Q: The target is a TIGR04076 family protein, with this sequence: MTETPDGDMDIYDLRVTVDRIEGRSVCGMAVGDHFELTDSAHLKLPDGQHFCVYALASVLPFLAAKQRDLAAGDWLAQDSHFACPDPEERLVMKVERTCRRRMNSADLT
The starting minibinder is: SRRERAEEAFREYFDIQMRLMKDYHQGEAGVTEETFFRDSVANPRRFMSEMRSLGYSLLETLQIMVRMMRMMQ

Here is the predicted structure of the unmutated complex.
Amino acid sequence: MTETPDGDMDIYDLRVTVDRIEGRSVCGMAVGDHFELTDSAHLKLPDGQHFCVYALASVLPFLAAKQRDLAAGDWLAQDSHFACPDPEERLVMKVERTCRRRMNSADLT
Amino acid sequence: SRRERAEEAFREYFDIQMRLMKDYHQGEAGVTEETFFRDSVANPRRFMSEMRSLGYSLLETLQIMVRMMRMMQ
């Protein structure tokens, strides 16, 4: 954690994108489908788009770790790949850090 | 309790996945794209199956995951 003594910290926005599907899509997902996590906790989808809840569930627990301001050599600072648990889809998502924002820890929860 | 078992299952799932990603990104010996993908499907599938066996719906599972994420921060 790179939080300053007064609680200020840099938090990254994230983009989660379906990177590949190696099986049959059974959840209506396509390569390129995405959502963004902005301002710490705001989940944003393109208008009229869906994102499979199973795919979301497989990435959701790890997003907070990737939002942090990490040392340049930290492996978490690299783009990460996650697999959806549906064996028929073999769907892989990429999580990218996008915009860096200065926020106070008192405003995060 | 049922809740304690669910929390333990989530912690195992989280720790395994963090290890899988770390080993893959660091080029750990014996780790290939194929093994990483295989294990990254199997891990969350096992977790979801355990939660279903404990009687949790998908939405209840997500609620537990969010609660655990907050506790671990």

A: Every binding outcome here is a prediction from modeled target–binder complexes, not a measurement.

Q: What comes of changing the binder's E to D at position 33 and P to N at position 44?

A: The pair is predicted to be helpful and becomes the template. Both lie in helix 2. D33 keeps the salt bridge to target R20, though near the like-charged target E22, and N44 still rests on target P85. Binder Y24 and E34 gain polar links to target R20 and R90, which may contribute.

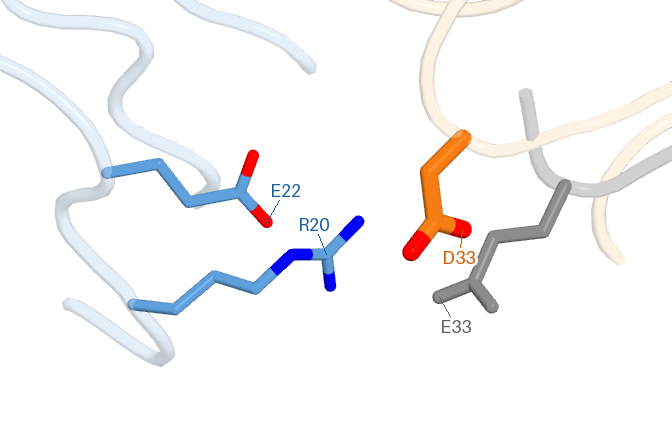
E to D at position 33 beside R20 and E22, with old side chains gray, new ones orange and target residues blue. The close-ups each come from a single predicted structure, whose polar contacts are dashed; the discussion ignores those that don't recur across predictions.

Q: And D to E at position 33 with F to L at position 37?

A: This is predicted to be neutral, so the template stays. E33 pairs with target R20 while avoiding target E22. The smaller L37 holds target A83 but loses R90, so the effects may cancel.

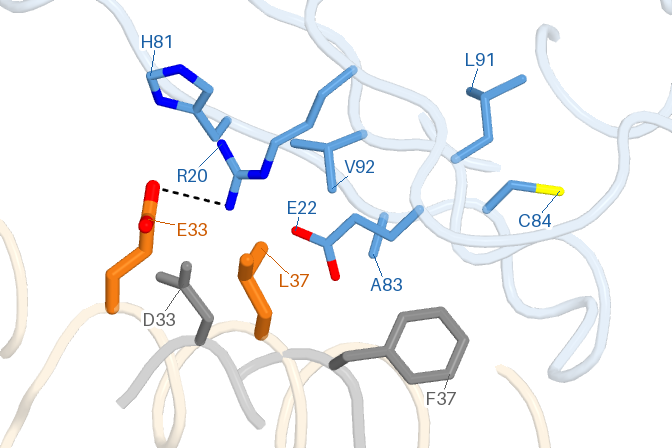
Substitutions at 33 and 37 near target R20, E22 and A83.

Q: What about F to Y at position 14, S to D at position 40 and L to I at position 62?

A: They come out behind in the prediction. In helix 1, Y14 keeps target F62. D40 hydrogen-bonds to target A83's backbone, and I62, in helix 3, sits more snugly against target A57. However, binder Y24 and D33 lose their bonds to target R20, possibly outweighing those additions.

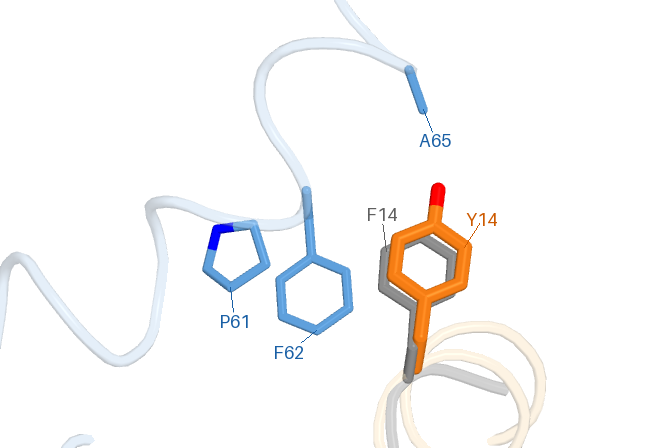
F to Y at position 14 near target P61 and F62.

Q: How do E to P at position 34 and R to T at position 45 fare?

A: They bring a large predicted loss, with no reliable binding arrangement. E34 pairs with target R90 in the template, while R45 only grazes target P87. Proline removes that charge and may distort helix 2.

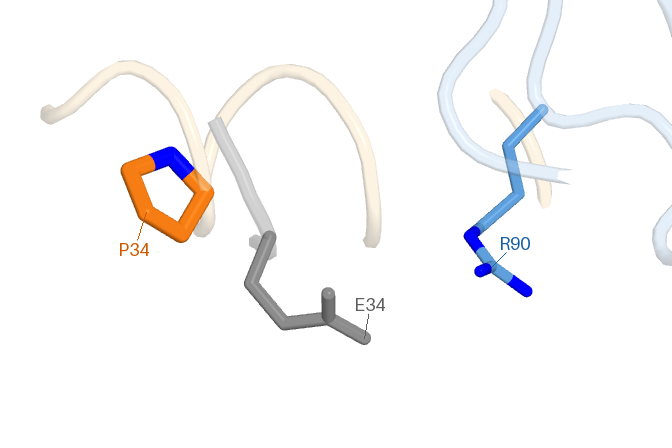
E to P at position 34 near target R90.

Q: What of F to L at position 36 with M to F at position 65?

A: These are predicted to be harmful. F36 spans the target's strand residues H81, F82 and A83, whereas L36 reaches only A83. F65 touches target P61 just as methionine does, so the reduced strand coverage is a plausible cause.

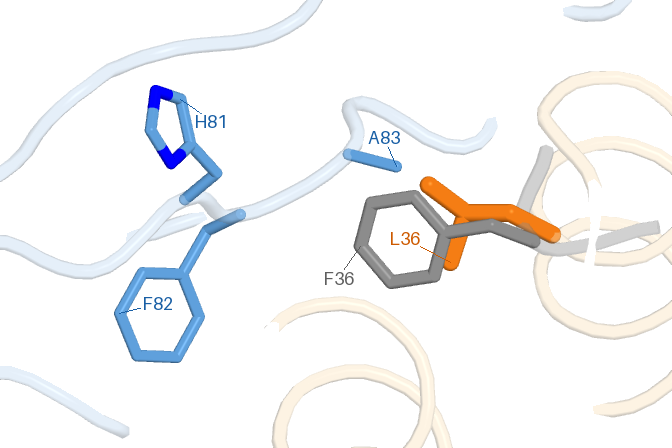
F to L at position 36 beside target H81, F82 and A83.

Q: Consider M to F at position 21, S to N at position 40 and R to E at position 70.

A: The set is predicted to be strongly deleterious, and its placement is uncertain. In the template, M21 lies against target W75 and F82, S40 skims target A83, and R70 hydrogen-bonds to target T109's backbone. A rigid ring may not fit where flexible methionine does.

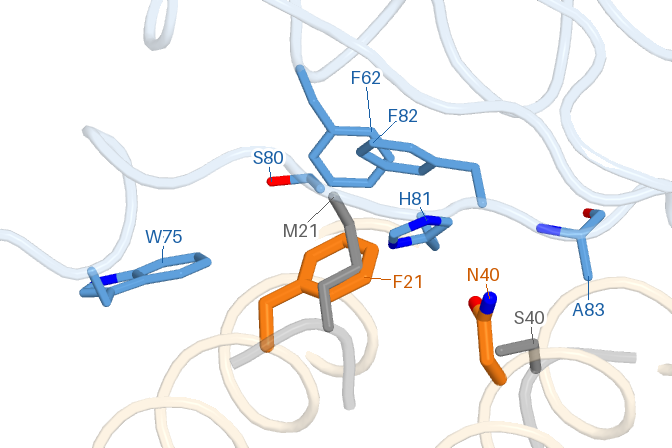
Substitutions at 21 and 40 near target W75, F82 and A83.

Q: And Q to V at position 17 with Y to W at position 24?

A: This design falls far behind in the prediction, without a dependable fit. The template's Q17 contacts target F62 and F82, and Y24 hydrogen-bonds to target R20 while touching H81. Valine has less reach and tryptophan lacks the hydroxyl; either could matter.

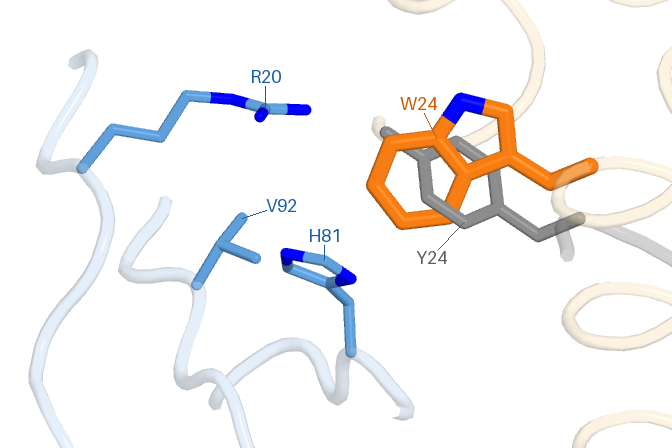
Y to W at position 24 near target R20 and H81.

Q: What happens with M to T at position 21 and F to T at position 36?

A: The predicted loss is large, and no convincing complex emerges. M21 and F36 both cover target F82, along with W75 and H81 respectively. Short, polar threonines probably leave this aromatic patch underfilled.

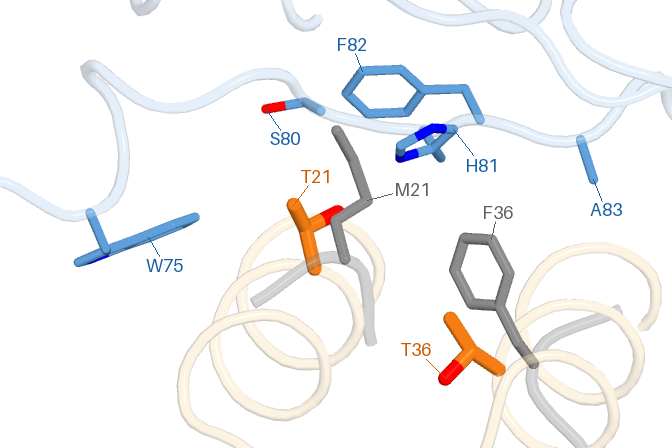
Threonines at 21 and 36 near target W75, H81 and F82.

Q: How about Q to I at position 17, F to L at position 36 and F to V at position 37?

A: Together they are predicted to be very harmful, leaving the binding geometry unresolved. The original residues cover target F62, H81 to A83, and R90. All the replacements are hydrophobic, suggesting that shape and reach matter beyond greasiness.

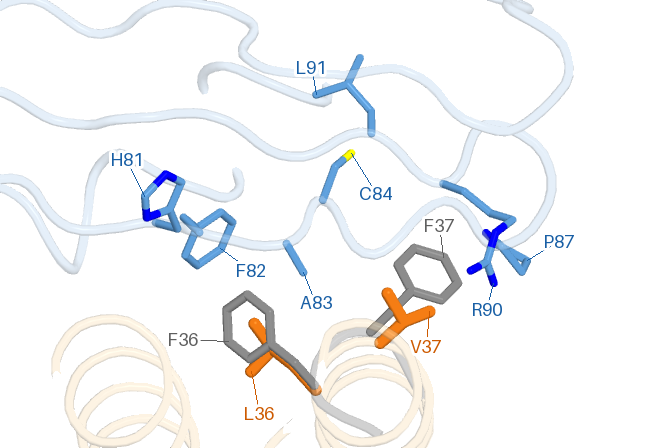
Substitutions at 36 and 37 near target H81 to A83, with the variant laid onto the template's pose.

Q: What about D to E at position 33 with F to S at position 36?

A: That is a predicted loss. E33 preserves the bridge to target R20, still near target E22, but S36 has no lasting hold on the target. Removing the ring from the target's strand seems the likelier cause.

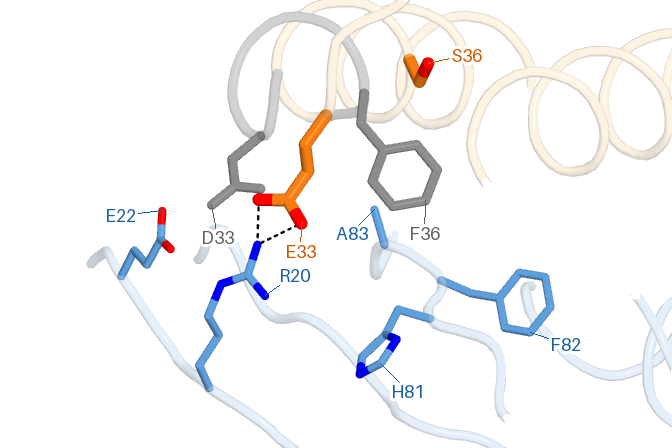
Substitutions at 33 and 36 near target R20, E22 and H81 to A83.

Q: And S to Q at position 40, V to R at position 41 and M to Q at position 65?

A: This design comes out ahead in the prediction and becomes the template. Where serine barely reaches, Q40 hydrogen-bonds to the backbone of target H81 and A83 and touches F82. Q65 keeps target P61 and adds a bond to A57's backbone. These amides may offset R41, which keeps target P85, loses P87 and approaches the like-charged R90.

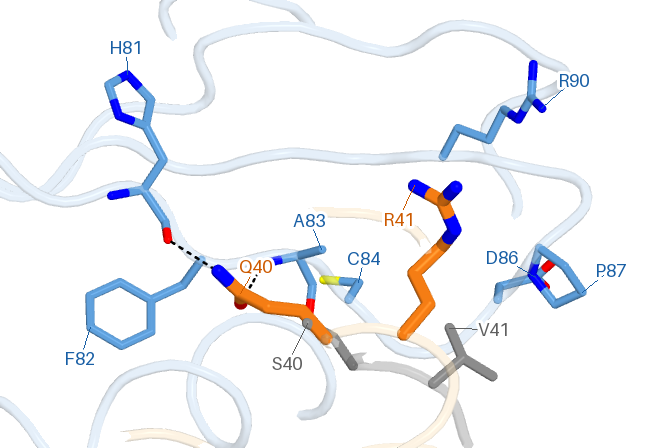
Substitutions at 40 and 41 near target H81, A83 and R90.

Q: How do Q to H at position 17, N to A at position 44 and L to A at position 62 do?

A: They are predicted to be severely deleterious, with no trustworthy placement. The template's N44 now hydrogen-bonds to target S58 and A83's backbone, which an alanine side chain cannot do. Q17's packing on target F62 and F82, and L62's on target A57, may also suffer.

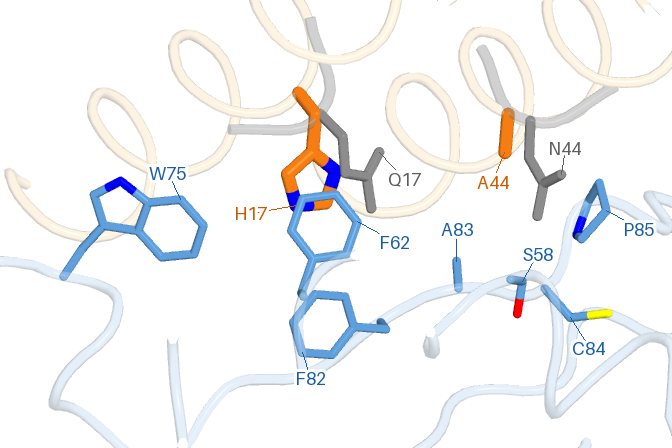
Substitutions at 17 and 44 near target S58, F62, F82 and A83.

Q: What of Q to N at position 17, M to Q at position 18 and K to Q at position 22?

A: They come out far behind in the prediction. The shorter N17 keeps target F62 but loses F82. Q18 and Q22 still touch target W75, but Q18 lets go of L76. This hydrophobic patch probably needs longer or less polar partners.

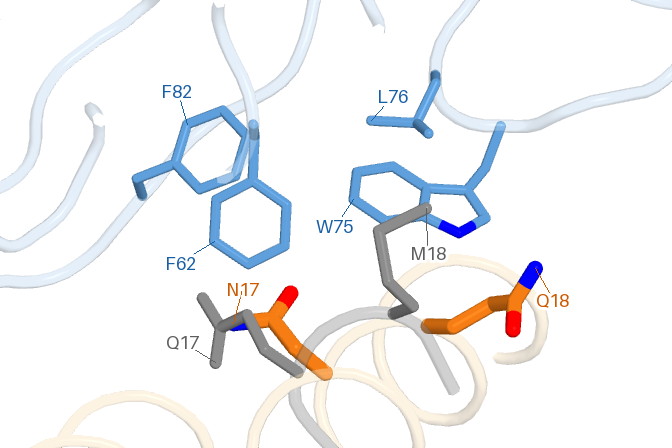
Substitutions at 17 and 18 near target F62, W75, L76 and F82.

Q: And F to Y at position 14 with D to E at position 33?

A: A predicted gain makes this the template. D33 no longer contacts the target steadily, and the longer E33 restores the bridge to target R20. Y14 keeps target F62 but loses P61. Both substitutions also appear in earlier, discarded designs, so their value may depend on context.

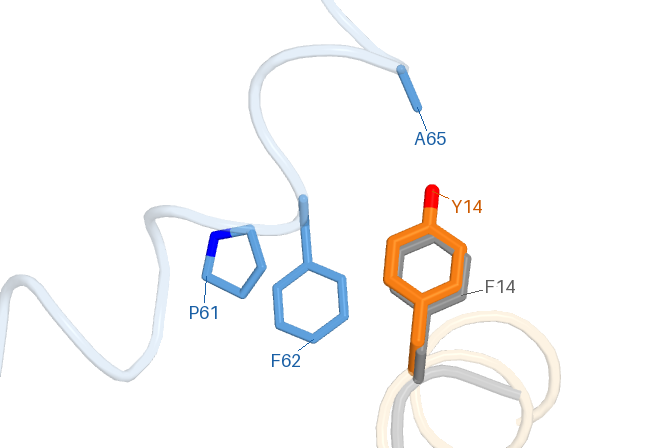
F to Y at position 14 beside target P61 and F62.

Q: What about Q to V at position 17, K to P at position 22 and Q to D at position 73?

A: These are predicted to be harmful. At the binder's tip, D73 turns a glancing contact into a salt bridge with target R68. However, V17 keeps target F62 while losing F82, and P22, though still on target W75, may strain helix 1.

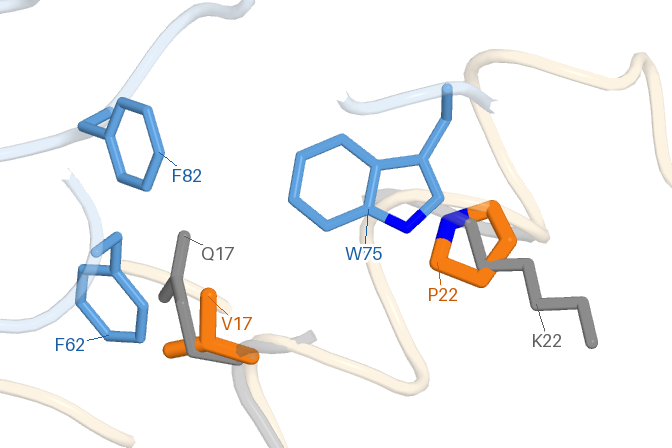
Substitutions at 17 and 22 near target F62, W75 and F82.

Q: And L to I at position 58 with M to I at position 69?

A: They are predicted to be beneficial and are kept. In helix 3, I58 retains target V53 and Y54, while I69 keeps target P61 but loses L60. These contacts don't explain the gain, though nearby adjustments might: binder Y14 regains target P61, and M48 meets target A57.

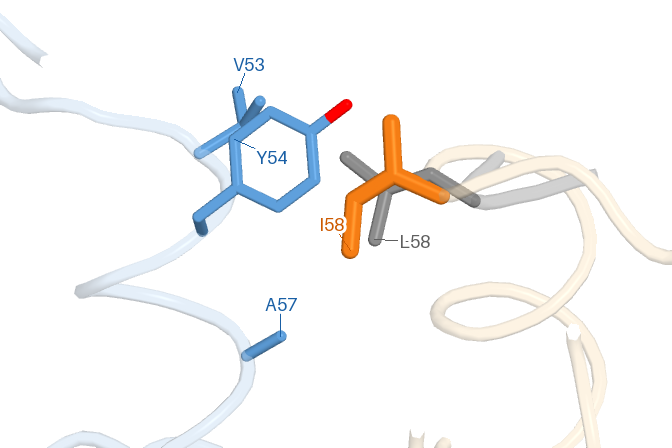
L to I at position 58 beside target V53 and Y54.

Q: Which design is best overall?

A: That last one, far ahead of the start in the prediction, with a confidently modeled interface: SRRERAEEAFREYYDIQMRLMKDYHQGEAGVTEETFFRDQRANNRRFMSEMRSLGYSILETLQIQVRMIRMMQ

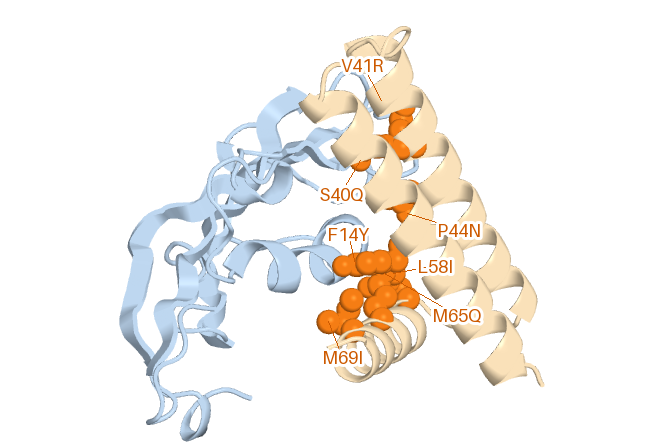
The final complex, with target pale blue, binder pale orange and side chains differing from the start as orange spheres.

Q: What does this target want from a binder?

A: The predictions favor hydrophobic coverage combined with well-placed amides, although no substitution is tested alone. In binder helix 1, aromatics at 10, 13 and 14 cover target P61 and F62, Q17 spans F62 and F82, and methionines at 18 and 21 meet W75. In helix 2, they favor an acid at 33 for target R20, a large hydrophobic residue at 37, and Q40 and N44 to hydrogen-bond with the backbone around target A83. Helix 3 supplies aliphatic side chains at 58, 62 and 69, plus Q65 for target A57's backbone.

The predictions argue against prolines at 22 or 34, replacing Q17 or M21, and shrinking F36. Every design with such a change falls behind, although F36 itself is not among the final modeled contacts.